Engineer: An aromatic ring stands out at this site: a phenylalanine on a strand of our target, a bacterial DUF4387 domain-containing protein. The binder is an antibody Fv.

Target: MRTVPLTELAAVIRSKNAGPYELTLDIIFKREADYLFLKEAGFFTRELFARLYGIAPDQVLNVVYFDPAAAVKATLVRPLVSGALGDTDIYGAQQHAPLLALQVPSPGSGS

Starting binder: VH: QVQLVQSGAEVKKPGASVKVSCKASGYDFTYEVMHWVRQAPGQGLEWMGYIFPSLGFTKYNEKFKGKATMTSDTSASTAYMELSSLRSDDTAVYYCARRRLFESAFDYWGQGTTVTVSS VL: DIVMTQSPSTLSASVGDRVTITCKASQSVKKKFAWYQQKPGKAPKLLISDADTLQSGVPSRFSGSGSGTEFTLTISSLQPDDFATYFCQQNLNGRSTFGQGTKLEIK

Co-folded model of the target and the binder:
């Protein structure tokens, strides 16, 4: 099973503050097939987002697979820490940055 | 600067059809939601439905199923709404409005297209 | 369908007044709620998203509050540009409904 950068499969990777301690992450896939493969594999989990953001799994409020748009939404609750995600400066505006380096499985032999 | 530009006013007879266009610019049209909203003269806003252009997924207000058909052309960044079997009570201004996926509000609106149905 | 009921239907006020418009949902919409302003012959303009989030470019005299079933739009000091019709909207489940509108008129 090959891995590829999430950025190769996703058309949109974005984040939004949803209050002082909440962060939402949106991933919209270019192709329905890639989305369905990752959904069937159960790749996006509370544990995955917890690991990527250095938080406890119970601080990931939900992970939603939204079939009509081939999209995944995650909602995180995390405390502010020194130099951590959630900083509001322009250089910290990439609150989705851990997703930009994420490798995801791809069924590389079926093309 | 997101912009939604709609086609011009239409005057139609009962029984005809009309296709309203909504051309988007300033954002990635393919991956955001496009809603259609109607406003009859002197009346409030009435939600008609939406399309998600990437997959062509649509959702309709039941009132408009069979009356309205929503489509899109991603290569032209344009959404379309067609009304069939026009009646005089279809006379209204029709708006397209963008919603970002997973947001709740319609943040940008077209200027509106007046459709007048009269004999 | 979730019914959105605005009150009052018409509000007469003077420049400088504090005005309040309320909107009631027939069931909880949590904070999936917005306020729009519409002037004659123009498209609606988003003022407030998520019940209380002021949109960029909207004057700070506008504010929103509420969650669940009851929501309020407040204009702290009415200006001439604020005479318009205001609509509330819910969008809890992708199916939107609007309130009937509140026309804010000069007294």
């Amino acid at each position: 099973m090959r891995t590829v950068p999430l950025t190769e499969l996703a058309a949109v990777i974005r984040s939004k503050n949803a209050g002082p301690y909440e962060l939402t992450l949106d991933i919209i896939f270019k192709r329905e097939a890639d989305y369905l493969f990752l959904k069937e594999a159960g790749f996006f989990t509370r544990e995955l987002f917890a690991r990527l953001y250095g938080i406890a799994p119970d601080q990931v409020l939900n992970v939603v697979y939204f079939d009509p748009a081939a999209a995944v939404k995650a909602t995180l609750v995390r405390p502010l820490v020194s130099g951590a995600l959630g900083d509001t400066d322009i250089y910290g505006a990439q609150q989705h940055a851990p997703l930009l380096a994420l490798q995801v499985p791809s069924p590389g032999s079926g093309s | 600067q997101v912009q939604l530009v709609q086609s011009g006013a239409e005057v139609k007879k009962p029984g005809a059809s009309v296709k309203v266009s909504c051309k988007a610019s300033g954002y990635d049209f393919t991956y955001e939601v496009m809603h259609w909203v109607r406003q009859a003269p002197g009346q409030g806003l009435e939600w008609m439905g939406y399309i998600f252009p990437s997959l062509g997924f649509t959702k309709y207000n039941e009132k408009f199923k069979g009356k309205a058909t929503m489509t899109s052309d991603t290569s032209a960044s344009t959404a379309y709404m067609e009304l069939s079997s026009l009646r005089s009570d279809d006379t209204a201004v029709y708006y397209c409005a963008r919603r970002r996926l997973f947001e709740s509000a319609f943040d940008y609106w077209g200027q509106g297209t007046t459709v007048t149905v009269s004999s | 369908d979730i019914v959105m009921t605005q009150s009052p239907s018409t509000l007469s006020a003077s420049v400088g007044d504090r005005v309040t418009i309320t909107c009631k949902a027939s069931q909880s919409v949590k904070k999936k709620f917005a306020w729009y302003q519409q002037k004659p012959g123009k498209a609606p303009k988003l003022l407030i998203s998520d019940a209380d989030t002021l949109q960029s470019g909207v004057p700070s005299r506008f504010s929103g509050s509420g969650s669940g079933t009851e929501f309020t739009l407040t204009i702290s000091s009415l200006q001439p540009d604020d005479f318009a019709t205001y609509f509330c909207q819910q969008n809890l489940n992708g199916r939107s409904t609007f309130g009937q509108g509140t026309k804010l008129e000069i007294k």

Analyst: Every structure and binding verdict here is computed, not measured. Numbering is sequential along each chain; H: and L: mark the binder's heavy and light chains, and unprefixed residues are the target's. That ring is Phe66. The site also includes Ile28, Ala71, a loop carrying Pro68 and Ala69, and the charged Arg14, Asp26 and Lys73.

Engineer: How would you characterise the impact of H:p.Phe102Ser, in CDR-H3, on the bound state?

Analyst: It is predicted to be greatly destabilised. H:Phe102 lies against Asp26, Phe66, Ala71 and Lys73, a surface that a small, polar serine probably cannot cover. The variant has no reliable pose, so its contacts are unknown.

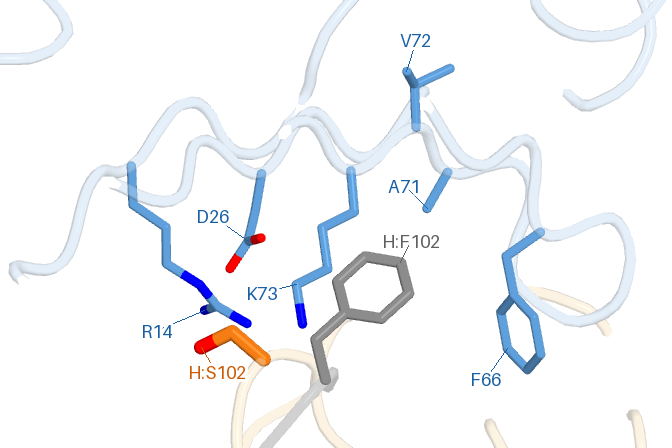
H:p.Phe102Ser overlaid on the starting pose, with the old side chain gray, the new one orange and target residues, including Phe66 and Lys73, blue. Each close-up shows one of several predicted models, with close polar atoms joined by dashes; the text follows the consensus of the predictions, so the two can differ.

Engineer: Would L:p.Asp52Thr, in CDR-L2, disrupt binding?

Analyst: No, predicted binding looks undisturbed. The replacement removes a negative charge, but neither side chain keeps a steady contact with the target. The starting design remains the current lead.

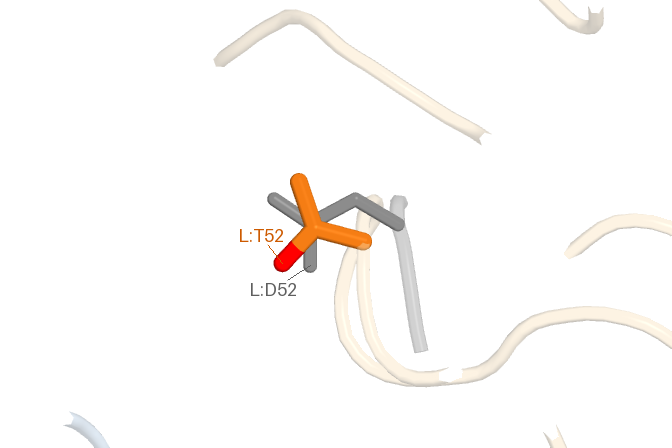
L:p.Asp52Thr, with no target residue near enough to draw.

Engineer: Real talk, is H:p.Ser54Leu + L:p.Asp52Thr bad news for binding?

Analyst: No, good news: predicted binding rises, and both replacements enter the current lead. In CDR-H2, H:Ser54 has no steady partner, whereas leucine meets the hydrophobic Ile28. L:Thr52 still makes no lasting contact and is neutral alone, so leucine is the likely contributor. The pose also shifts: H:Val33 gains Phe66 and Pro68, and H:Tyr50 gains Pro68, while H:Tyr31 leaves Ala11 and Lys30, and H:Glu32 loses its salt bridge to Arg14.

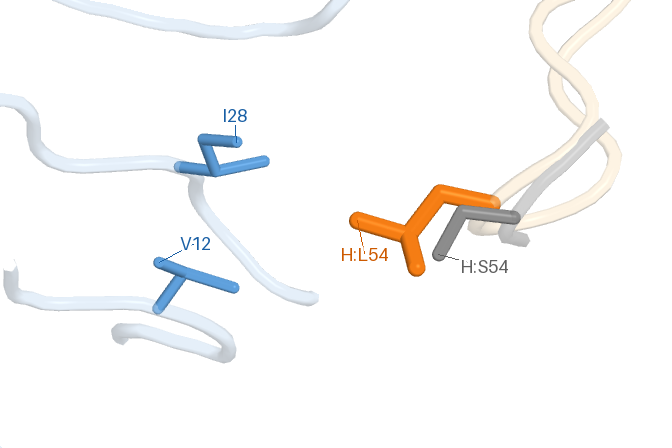
H:p.Ser54Leu beside Val12 and Ile28, with the earlier binder overlaid on the variant's pose.

Engineer: Is H:p.Leu54Tyr better, worse or the same as the current lead?

Analyst: Far worse, by prediction. Leucine rests on Ile28, but the tyrosine variant cannot be placed with confidence. A longer, rigid ring with a hydroxyl may not fit there.

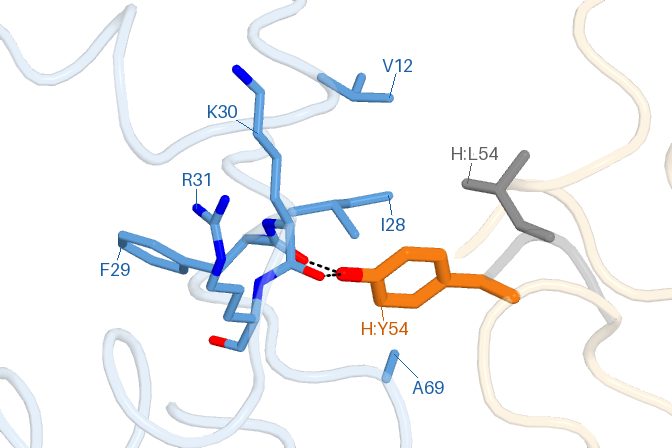
H:p.Leu54Tyr near Val12, Ile28, Lys30 and Ala69.

Engineer: Tell me whether H:p.Phe52Leu, in CDR-H2, gains or loses affinity.

Analyst: It loses a great deal of predicted affinity. H:Phe52 spans Ile28 and Ala69 in the current lead, and no dependable pose emerges with leucine. Hydrophobic character alone seems insufficient.

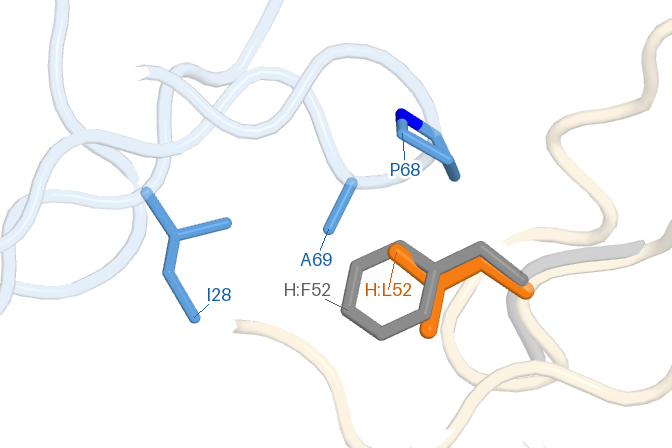
H:p.Phe52Leu overlaid on the earlier pose, beside Ile28, Pro68 and Ala69.

Engineer: What happens when the binder carries H:p.Val33Ala, in CDR-H1?

Analyst: Binding is expected to deteriorate. Valine touches Phe66 and Pro68, and alanine appears too short to reach either. Elsewhere, H:Leu55 loses Ala11, and H:Tyr50 gains a hydrogen bond to the Pro68 backbone that apparently cannot compensate.

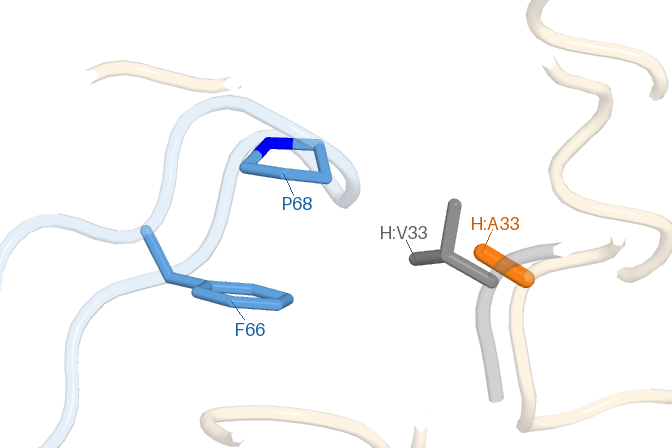
H:p.Val33Ala beside Phe66 and Pro68.

Engineer: How does H:p.Phe52Ile affect the bound state?

Analyst: The modelled complex is strongly destabilised, leaving no trustworthy pose. Isoleucine fares like leucine, which suggests that bridging Ile28 and Ala69 takes the reach or flat face of a ring.

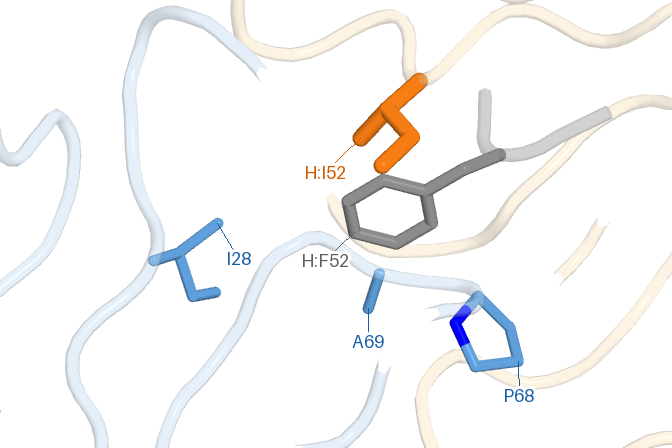
H:p.Phe52Ile beside Ile28, Pro68 and Ala69.

Engineer: Would H:p.Phe102Val disrupt binding?

Analyst: Yes, predicted binding is severely disrupted. In the current lead, the ring touches Val72 as well as Asp26, Phe66, Ala71 and Lys73. Valine is nonpolar but probably too short to span them, and its placement is uncertain.

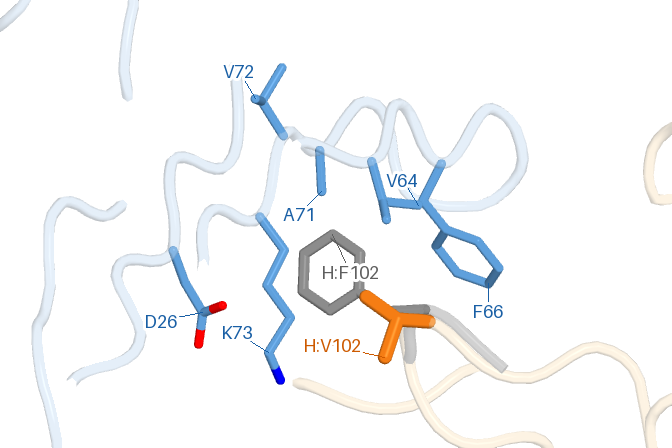
H:p.Phe102Val near Asp26, Phe66, Ala71 and Lys73.

Engineer: Is H:p.Leu101Met + H:p.Phe102Asp bad news?

Analyst: Yes, computed binding suffers. In CDR-H3, H:Leu101 touches only Phe66, while methionine also reaches Ile28, Ala69 and Ala71. Aspartate keeps contact with Lys73 and forms a salt bridge to it, but gives up the ring's other partners. The gains seem not to repay that loss, though this round cannot separate the two replacements.

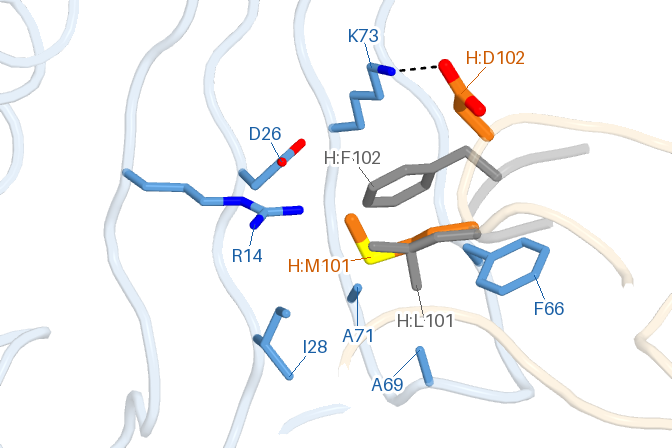
H:p.Leu101Met + H:p.Phe102Asp among Ile28, Phe66, Ala69, Ala71 and Lys73.

Engineer: Is H:p.Phe102Arg better, worse or the same as the current lead?

Analyst: Much worse in the prediction, with no settled pose. Arginine has length, but it trades the ring lying against Phe66 for a positive charge that may be unwelcome beside Lys73.

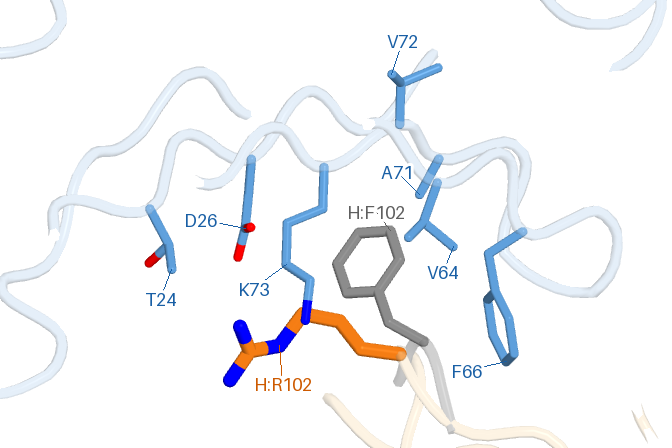
H:p.Phe102Arg overlaid on the earlier pose, near Asp26, Phe66 and Lys73.

Engineer: Does H:p.Leu54Trp + H:p.Phe57Ala gain or lose affinity?

Analyst: It loses predicted affinity heavily, and its contacts cannot be assigned. Within CDR-H2, tryptophan may crowd the spot where leucine meets Ile28, while alanine removes a ring that covers Ala69 and Ala70. Either or both could be responsible.

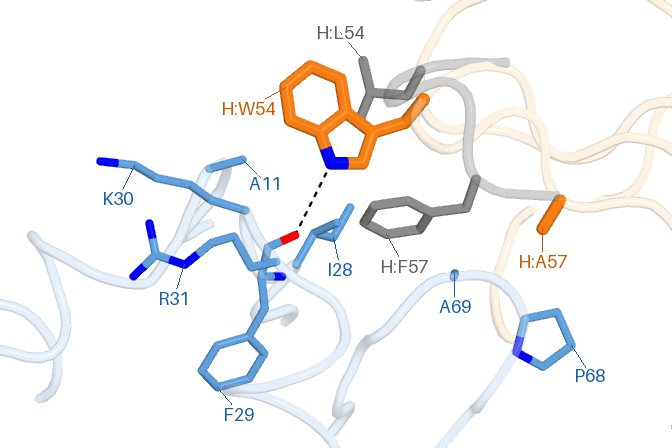
H:p.Leu54Trp + H:p.Phe57Ala near Ile28, Lys30, Pro68 and Ala69.

Engineer: What happens to binding with H:p.Val33Leu?

Analyst: It is expected to improve, and this variant becomes the current lead. Leucine keeps valine's partners, Phe66 and Pro68, and its extra carbon may fill the space more snugly. H:Tyr50 also gains a hydrogen bond to the Pro68 backbone. That bond appears with H:Ala33 too, so it cannot by itself explain the improvement.

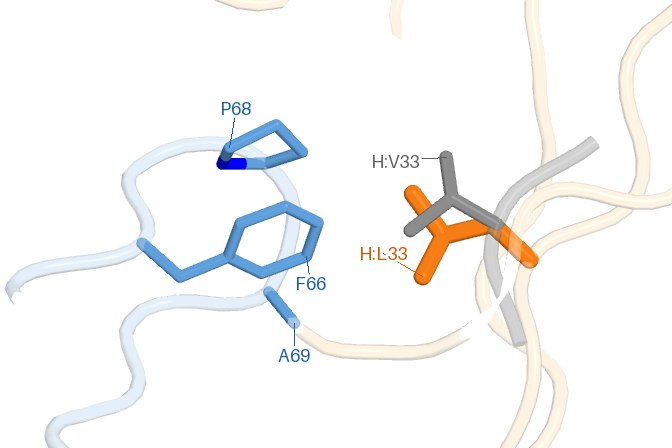
H:p.Val33Leu beside Phe66, Pro68 and Ala69.

Engineer: How would you characterise the bound state with H:p.Leu33Lys + H:p.Phe102Asp?

Analyst: Greatly destabilised, as modelled, and without a credible pose. Both original side chains lie against Phe66, so putting charges in their place plausibly spoils the nonpolar packing around it. Their separate shares are unknown.

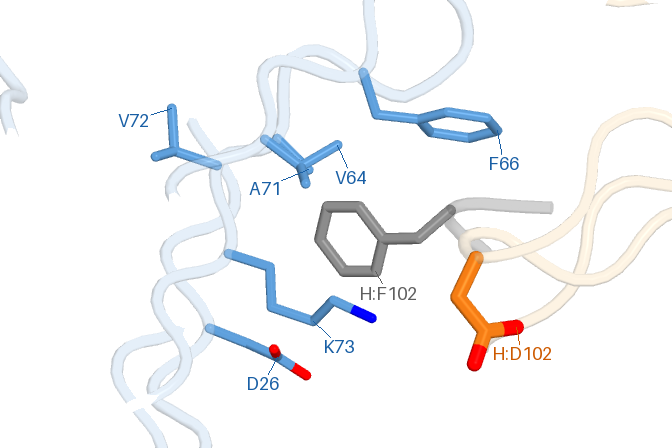
H:p.Phe102Asp from this pair, overlaid on the earlier pose near Asp26, Phe66 and Lys73.

Engineer: Would H:p.Phe102Met disrupt binding?

Analyst: Yes, the predicted disruption is large. Methionine retains Phe66, Ala71 and Lys73 but loses Asp26 and Val72, while H:Tyr31 picks up Val12. A flexible chain seems a poor substitute for a broad, rigid ring, even with several of the same partners.

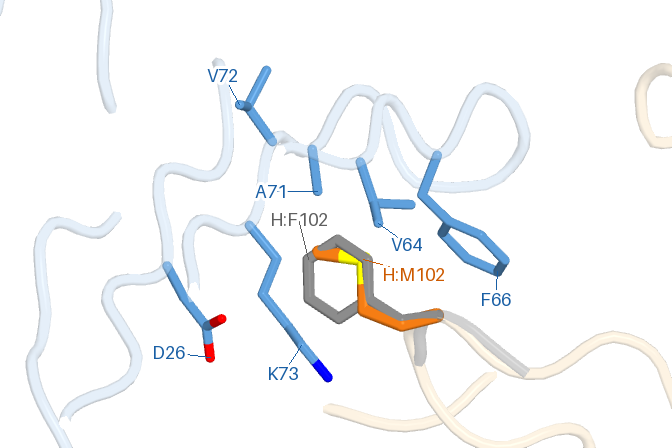
H:p.Phe102Met among Asp26, Phe66, Ala71, Val72 and Lys73.

Engineer: Is H:p.Tyr50Phe, in CDR-H2, bad news for binding?

Analyst: Yes, modelled binding suffers. The ring still rests on Pro68, but without the hydroxyl it cannot hydrogen bond to that residue's backbone. Since the packing persists, the missing bond is the likely cost.

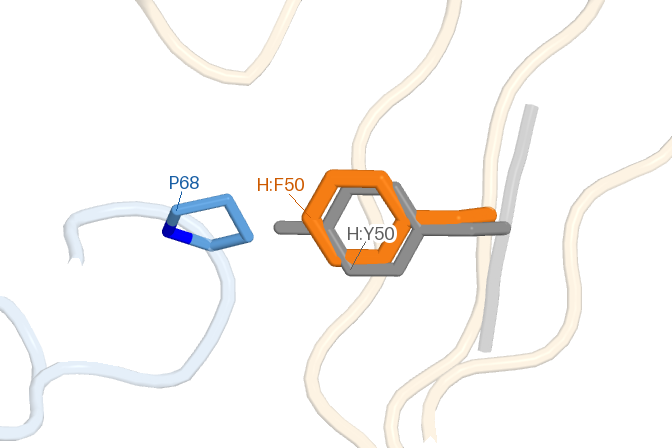
H:p.Tyr50Phe beside Pro68.

Engineer: Is H:p.Phe102Asn better, worse or the same as the current lead?

Analyst: Its computed binding is far worse. Asparagine keeps Phe66 and Lys73 but drops Asp26, Ala71 and Val72. The small polar amide probably covers too little of this surface.

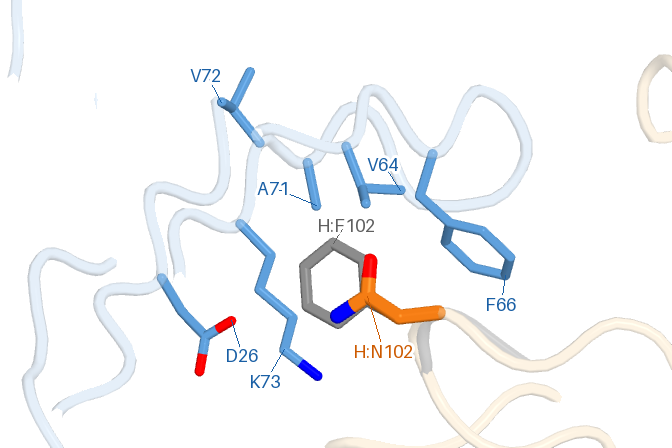
H:p.Phe102Asn near Asp26, Phe66, Ala71, Val72 and Lys73.

Engineer: Tell me whether H:p.Leu54Trp + H:p.Phe102Tyr gains or loses affinity.

Analyst: Predicted affinity falls sharply, and the pose is unresolved. Tryptophan may be too bulky beside Ile28, or tyrosine's hydroxyl may not fit where phenylalanine meets Phe66 and its neighbours. Neither replacement appears alone, so this round does not show whether H:Tyr102 is tolerated.

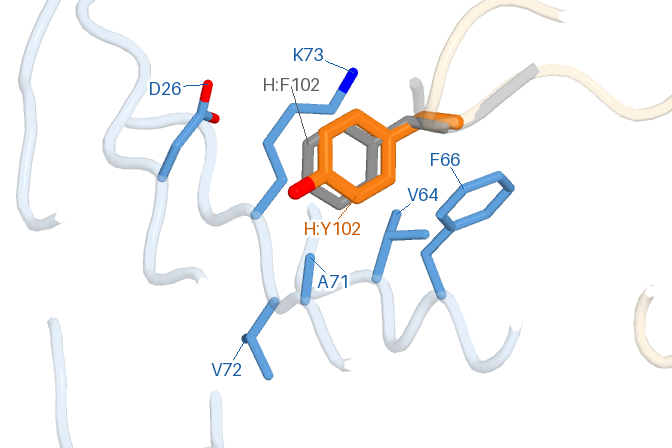
H:p.Phe102Tyr from this pair, overlaid on the earlier pose near Asp26, Phe66 and Lys73.

Engineer: What happens when the binder carries H:p.Arg99Gln, in CDR-H3?

Analyst: Binding is expected to improve, making this the current lead. Arginine lies against Phe66, whereas glutamine only grazes it, so the contacts do not explain the gain. Removing a bulky, charged group beside that ring may help, but that is conjecture.

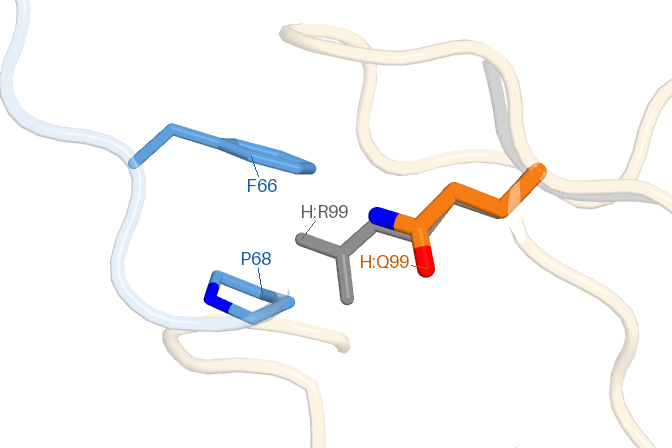
H:p.Arg99Gln near Phe66 and Pro68.

Engineer: Which design ranks highest overall?

Analyst: The one carrying H:p.Val33Leu + H:p.Ser54Leu + H:p.Arg99Gln + L:p.Asp52Thr. It is predicted to bind far better than the start, and its interface is modelled with confidence.

Its sequence: VH: QVQLVQSGAEVKKPGASVKVSCKASGYDFTYELMHWVRQAPGQGLEWMGYIFPLLGFTKYNEKFKGKATMTSDTSASTAYMELSSLRSDDTAVYYCARQRLFESAFDYWGQGTTVTVSS VL: DIVMTQSPSTLSASVGDRVTITCKASQSVKKKFAWYQQKPGKAPKLLISDATTLQSGVPSRFSGSGSGTEFTLTISSLQPDDFATYFCQQNLNGRSTFGQGTKLEIK

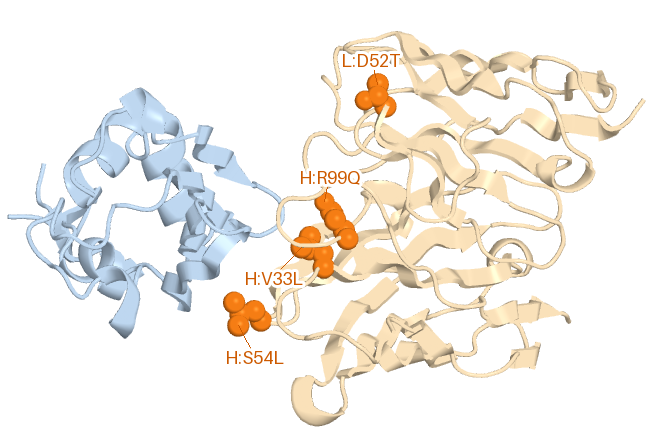
The whole final complex, with the target pale blue, the binder pale orange and side chains that differ from the start as orange spheres.

Engineer: So what does this target want from a binder?

Analyst: The predictions favor closely fitted, mostly nonpolar heavy-chain packing around Phe66, Pro68 and Ile28. They prefer phenylalanine at H:102, covering Asp26, Phe66 and Ala71 through Lys73, and at H:52, bridging Ile28 and Ala69. Leucine suits H:33, against Phe66 and Pro68, and H:54, against Ile28. Tyrosine at H:50 supplies a hydroxyl for the Pro68 backbone, and neutral glutamine beats arginine at H:99.

The modelled interface also has H:Leu101 on Phe66, H:Phe57 on Ala69 and Ala70, H:Leu55 on Ala11 and Lys30, and a salt bridge from H:Lys59 to Glu32, though no round isolates their value.

The predictions argue against nonaromatic side chains at H:102 or H:52, large rings at H:54, shrinking H:33 and removing the H:Tyr50 hydroxyl. Here, matching the target's shape appears to matter more than adding a salt bridge.